The target is small ribosomal subunit protein bS20 from Desulfurobacteriaceae.

Target sequence: MPNTKSAKKRLRQNIKRRERNRYYVRRMKTEAKKVLQAVEEKNLELAKEQLRTAMKWIERAAARGAIHKNEAARRQSRISKAVAQLEKELAGENQ

Starting nanobody, numbered sequentially along the chain: QVQLQESGGGLVQAGGSLRLSCAASGRPITDFIMAWFRQTPGKEREFVAAIMGRSGYTLYADSVKGRLTISRGNAKNTVSLQMNVLKPDDTAVYYCAALDPKTTKRYDYWGQGTQVTVSS

Folding the sequences together gives this model.
Amino acid sequence: MPNTKSAKKRLRQNIKRRERNRYYVRRMKTEAKKVLQAVEEKNLELAKEQLRTAMKWIERAAARGAIHKNEAARRQSRISKAVAQLEKELAGENQ
Amino acid sequence: QVQLQESGGGLVQAGGSLRLSCAASGRPITDFIMAWFRQTPGKEREFVAAIMGRSGYTLYADSVKGRLTISRGNAKNTVSLQMNVLKPDDTAVYYCAALDPKTTKRYDYWGQGTQVTVSS
């Protein structure tokens, strides 16, 4: 059985890692939500600017190991598609 | 620390193609958001394309969508920009840049640039 000092050290490291991961996950979700809010408000300029910011935070979460790279790609694709759809709508094609 | 070196620029006729390459040394390019920027004299640097190091997702400026393609060769530690259907407006110095998402919010690593000239 491992000694209690080694087990306690591993536990402290796991707790610290979980809190760091939660921070990056929360921040990427916050930034992605701002993209979708800008799209809902039909604010294309803000949506494009915020898209670049959200892309970076999603990538940062993946780089820190808080999410898997496939999840990062999926999340990045979703917000990119939302902005692209808004751009098509504002290009004036109702009919 | 990463060092970046662009190559592949040159003179090309409108409608032609070029492939730019960015060799990275010191660290794997998969650690970074890798990007291409371009600049004409008297103007600010303009974002062209990026590839995310972990996810591999790509992002393009509207002015280049469908004509330029960013890709990477992880074994060779290179990032490429395939440039098709070139227009005179694409004339610029092209820069390779890297952003370390663990430590910074901006592109801190830059190559020296490679000139692309598209003649009419």

All structures and binding effects here are computed, so however plausible, they remain unmeasured predictions.

The first mutant is Pro101Gly, in the binder's CDR3. The starting design, which serves as the parent, cannot be placed reliably on the target, so the proline has no known partners. After this change, the predicted affinity is lower. The mutant's placement is also uncertain, but glycine may loosen a loop that proline holds in shape.

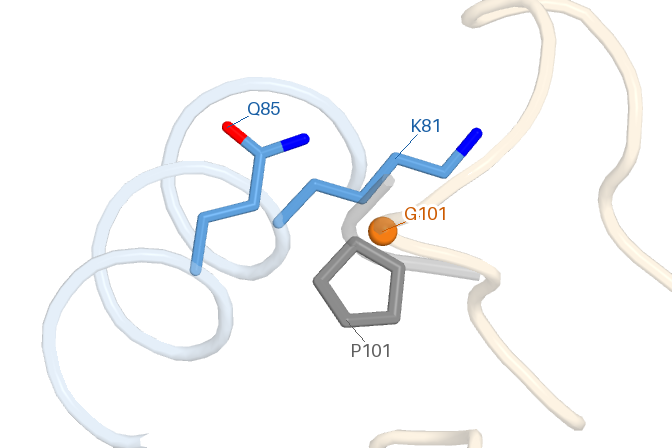
Pro101Gly near target Lys81 and Gln85, with the parent laid onto the new pose, the old side chain gray, the new one orange and target residues blue. In every panel, a dashed line is a polar contact in that particular model; the discussion ignores those that don't recur across predictions.

Arg54Pro replaces a CDR2 arginine whose contacts are likewise unknown. When modeled, it appears to impair binding. No dependable pose emerges, though proline's lack of a backbone NH could matter here.

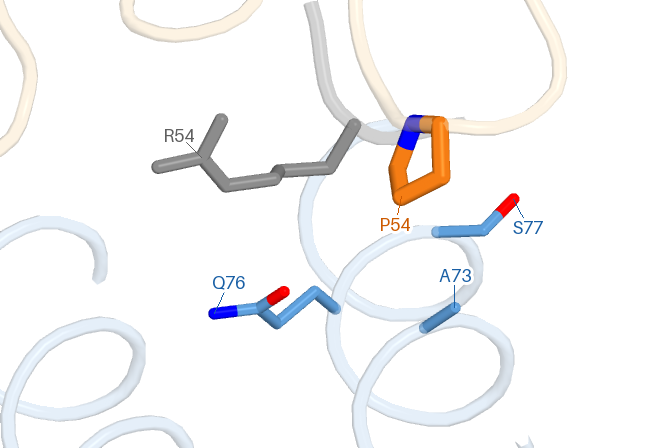
Arg54Pro, with the parent overlaid on the new pose, near target Ala73, Gln76 and Ser77.

Consider Lys102Tyr, which trades a flexible, charged CDR3 side chain for an aromatic one. Relative to the parent, the computed affinity is lowered. With neither design firmly docked, the cause is unclear.

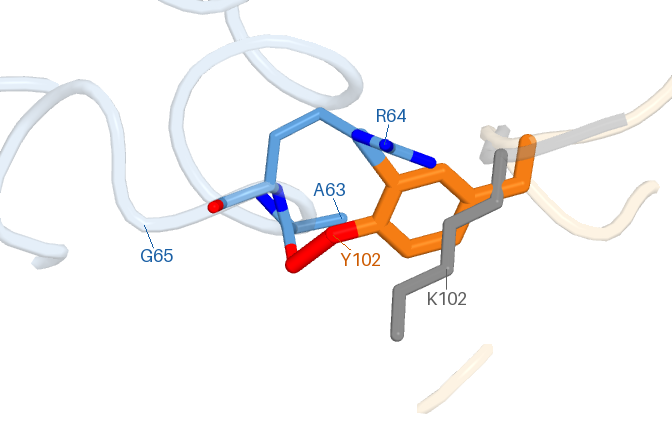
Lys102Tyr with target Ala63, Arg64 and Gly65.

Ile33Phe enlarges a hydrophobic CDR1 residue that has no assigned partner. Predicted affinity following this change decreases. The ring may be too bulky, but there is no trustworthy pose to show it.

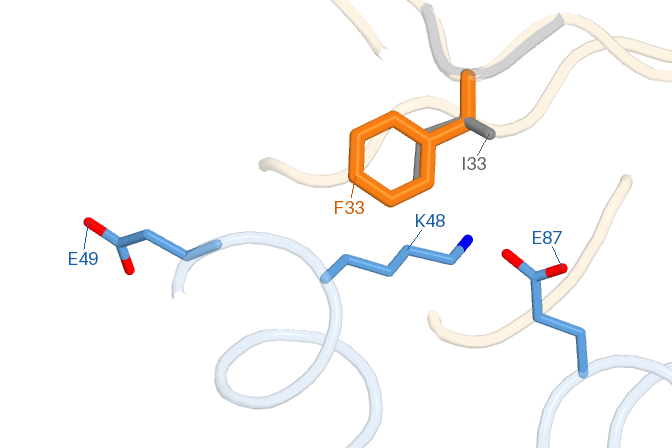
Ile33Phe, with the parent overlaid on the new pose, near target Lys48, Glu49 and Glu87.

Ser55Gln lengthens a polar side chain in CDR2. Carrying it, the binder is predicted to be about as strong as the parent. Its position on the target stays unresolved, and the change is not kept.

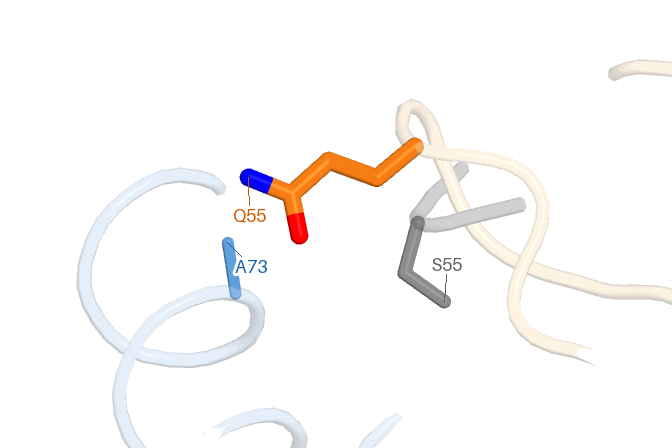
Ser55Gln, with the parent overlaid on the new pose, near target Ala73.

Ile33Val shortens the CDR1 isoleucine by one carbon. In this model, it appears to leave the binder worse at binding the target. The pose is still uncertain, but with larger and smaller replacements both losing ground, isoleucine's size seems to suit the position.

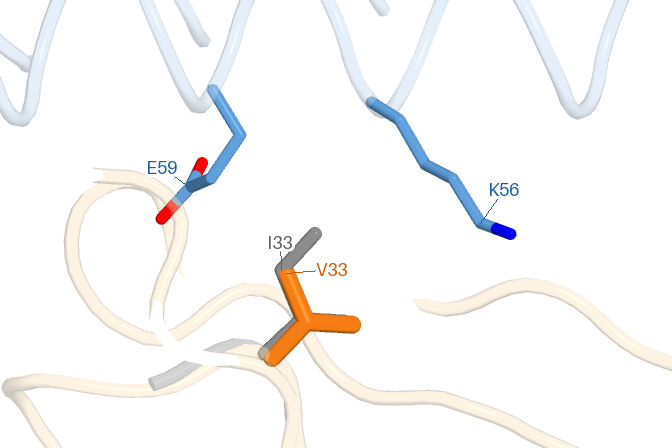
Ile33Val with target Lys56 and Glu59.

Pro101Tyr puts a large aromatic residue in place of the CDR3 proline. After this change, the computed affinity is lower. No contacts can be trusted, but tyrosine and glycine both give up proline's backbone restraint, a possible common cause.

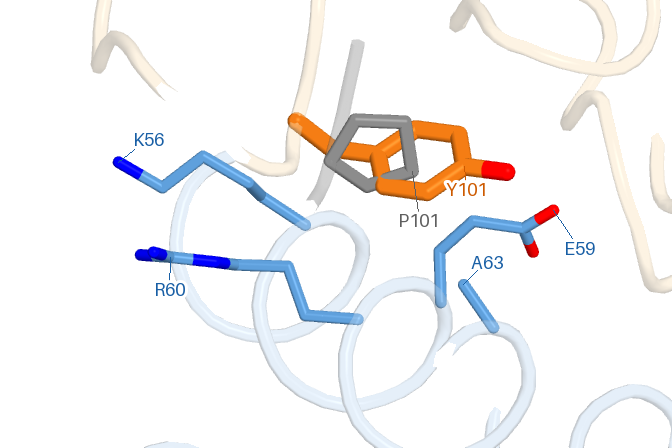
Pro101Tyr with target Lys56, Glu59, Arg60 and Ala63.

Leu59Glu swaps a hydrophobic CDR2 residue of the binder for an acid. The modeled effect is to impair binding, again without a settled pose. Adding negative charge is apparently not enough, even against a target this rich in lysine and arginine.

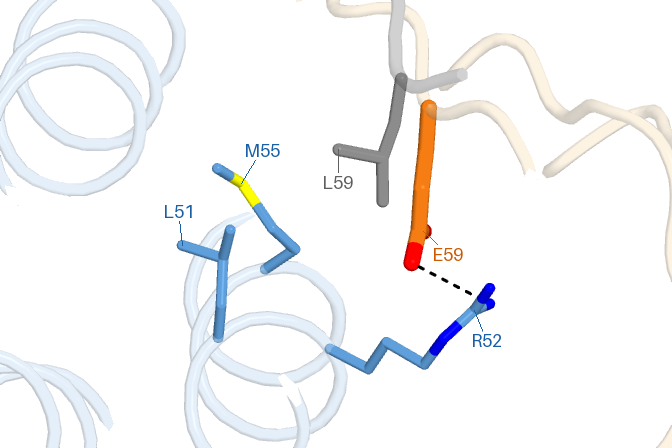
Leu59Glu with target Leu51, Arg52 and Met55.

Consider Ser55Ala, which removes the serine's hydroxyl. Predicted affinity is neither appreciably raised nor lowered, and the parent stays. Docking remains ambiguous, and in this background the position seems tolerant.

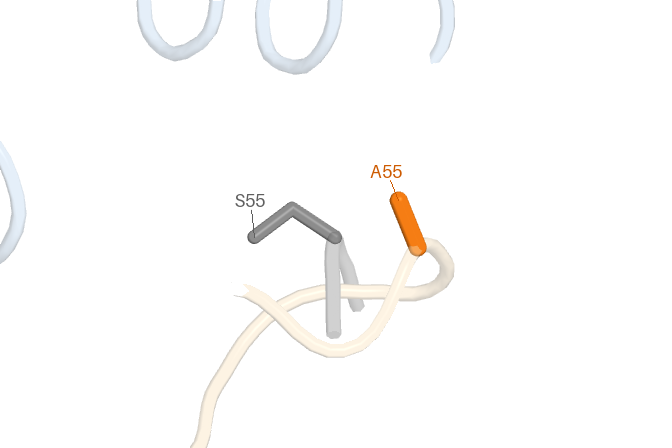
Ser55Ala, with the parent overlaid on the new pose and no target residue near enough to draw.

Lys105Asn replaces a CDR3 lysine, its partners unknown, with a shorter, neutral amide. Computed affinity following this change increases, and the mutant becomes the parent. A credible pose now appears. Asn105 makes a backbone hydrogen bond with target Lys56, rests against Trp57 and Arg60, and hydrogen-bonds to Arg60. Lysine was probably repelled by this basic patch, whereas an amide can pair with it.

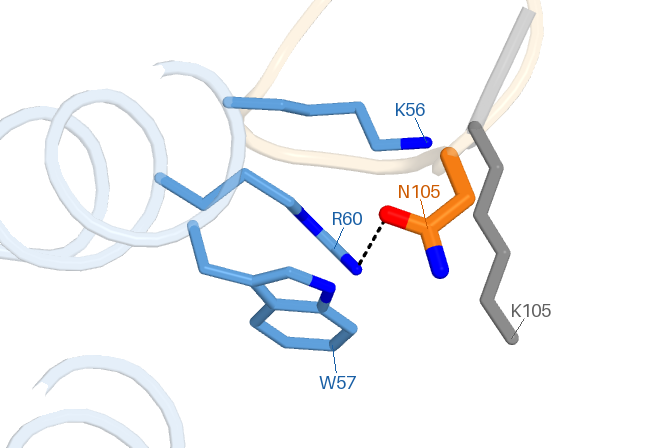
Lys105Asn with target Lys56, Trp57 and Arg60.

Arg54Ser alters a CDR2 residue that, in the new parent, has a backbone hydrogen bond with target Glu59 and lies against Glu59, Ala62 and Ala63. Carrying it, the binder is predicted to be much stronger, and it takes over as parent. Ser54 gives up the packing but keeps the backbone bond and adds a second hydrogen bond to Glu59. A short hydroxyl probably fits this carboxylate well, and shedding another positive charge may also help.

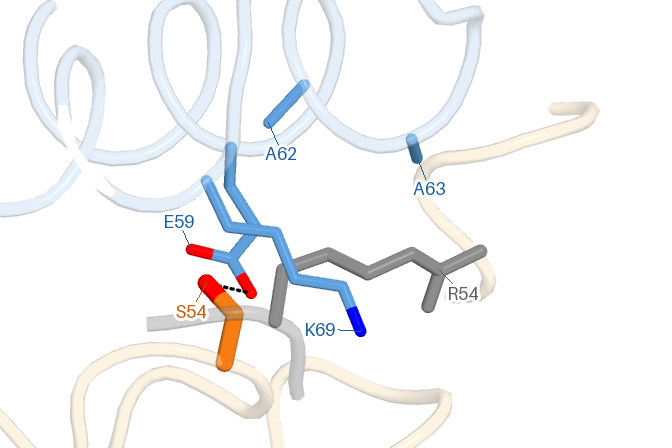
Arg54Ser with target Glu59, Ala62, Ala63 and Lys69.

Thr104Gly removes the side chain of a CDR3 residue whose backbone hydrogen-bonds to target Arg60. In this model, it appears to leave the binder worse at binding. Gly104 only grazes Arg60 and the bond is gone, which suggests that threonine holds the backbone in the shape the bond requires.

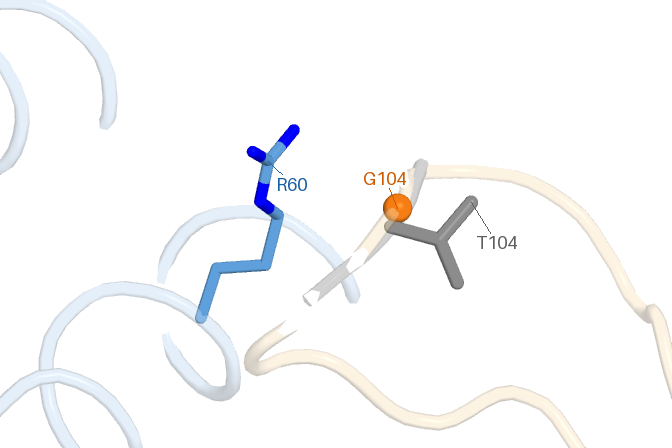
Thr104Gly with target Arg60.

Ile33Val is now made in the current parent, where the isoleucine sits against target Lys56 and Glu59. After this change, the predicted affinity is lower, as it was before. Valine reaches only Glu59, and the binder's Asn105 loses its backbone hydrogen bond with Lys56. The extra carbon likely supports the lysine's aliphatic stem and so steadies the neighboring CDR3 contact.

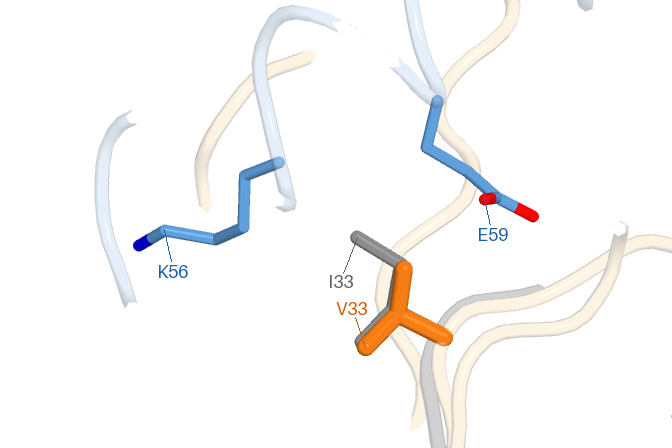
Ile33Val with target Lys56 and Glu59.

Gly53Pro restrains a CDR2 position whose backbone hydrogen-bonds to target Glu59. When modeled, it appears to enhance binding, and it is carried forward. Pro53 exchanges that bond for packing against Glu59. Elsewhere, the binder's Ser55 comes to rest on target Gln76, while its Asp62 stops packing against target Lys48. A stiffer loop and the added packing plausibly outweigh the lost bond.

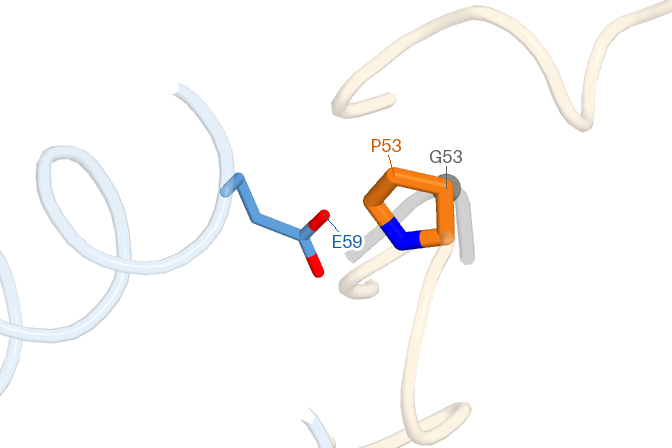
Gly53Pro with target Glu59.

Consider Thr103Ile, at a CDR3 residue that only brushes target Arg60. Computed affinity is essentially level with the parent's, and the change is not adopted. Isoleucine makes equally little contact, so its hydrophobic surface presumably finds no use. The binder's Asn105 loses a hydrogen bond to target Lys56, at no evident cost.

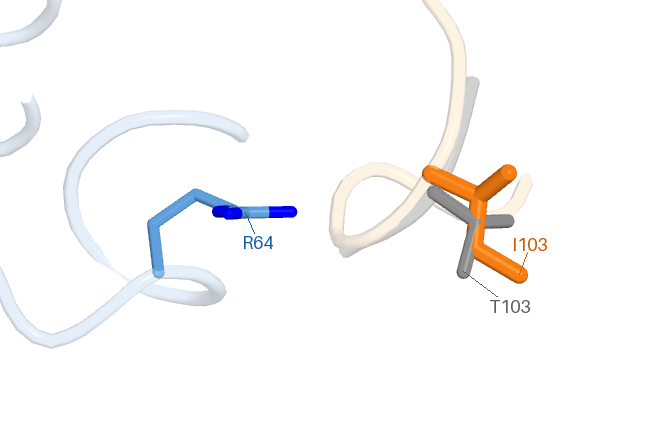
Thr103Ile with target Arg64.

Ser54Pro replaces the serine that hydrogen-bonds twice to target Glu59 and also touches Lys69. Predicted affinity following this change decreases sharply. The binder adopts a different pose, with Pro54 against target Glu87. Proline has neither a hydroxyl nor a backbone NH to offer Glu59, so it probably removes an anchor. This also fits the earlier result with Arg54Pro.

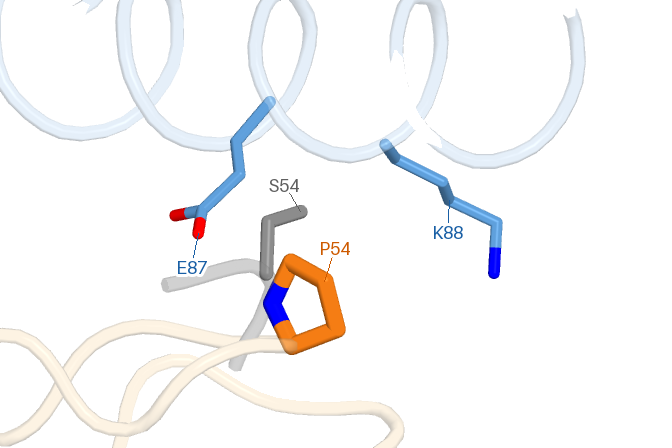
Ser54Pro, with the parent overlaid on the new pose, near target Glu87 and Lys88.

The best design combines Lys105Asn, Arg54Ser and Gly53Pro. It is predicted to bind far better than the starting nanobody, and its interface is modeled with confidence.

Final sequence: QVQLQESGGGLVQAGGSLRLSCAASGRPITDFIMAWFRQTPGKEREFVAAIMPSSGYTLYADSVKGRLTISRGNAKNTVSLQMNVLKPDDTAVYYCAALDPKTTNRYDYWGQGTQVTVSS

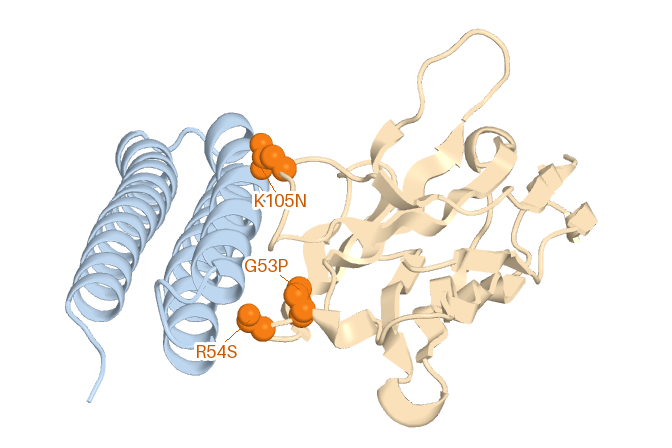
The whole final complex, with the target pale blue, the binder pale orange and the side chains that differ from the start as orange spheres.

The predictions favor a binder that grips the target's helices around Lys56, Glu59 and Arg60. Target Glu59 is best served by a small hydrogen-bond donor, serine, at binder position 54, with Pro53 packed beside it. The basic patch of Lys56 and Arg60 favors neutral asparagine at binder position 105, backbone hydrogen bonds from the binder's Pro101 and Thr104 to Arg60, and isoleucine at position 33 against Lys56. The binder's Lys102 adds a backbone bond to target Arg64.

Hydrophobic packing extends the interface. The binder's Leu59 lies on target Leu51, Arg52 and Met55, which may explain why glutamate fares poorly there, and its Phe47, Met52 and Leu99 cover nearby surface. In the framework, Asp62 and Lys65 form salt bridges with target Lys48 and Glu87 respectively, although Lys65 also sits close to the like charge of Lys48. These framework contacts are untested.

The predictions disfavor lysine at binder position 105, arginine or proline at 54, glycine at 104, and phenylalanine or valine at 33. They also argue against glycine or tyrosine at 101, tyrosine at 102 and glutamate at 59, though these were tried only before a reliable pose appeared. Positions 55 and 103 tolerate the changes tried without gaining from them.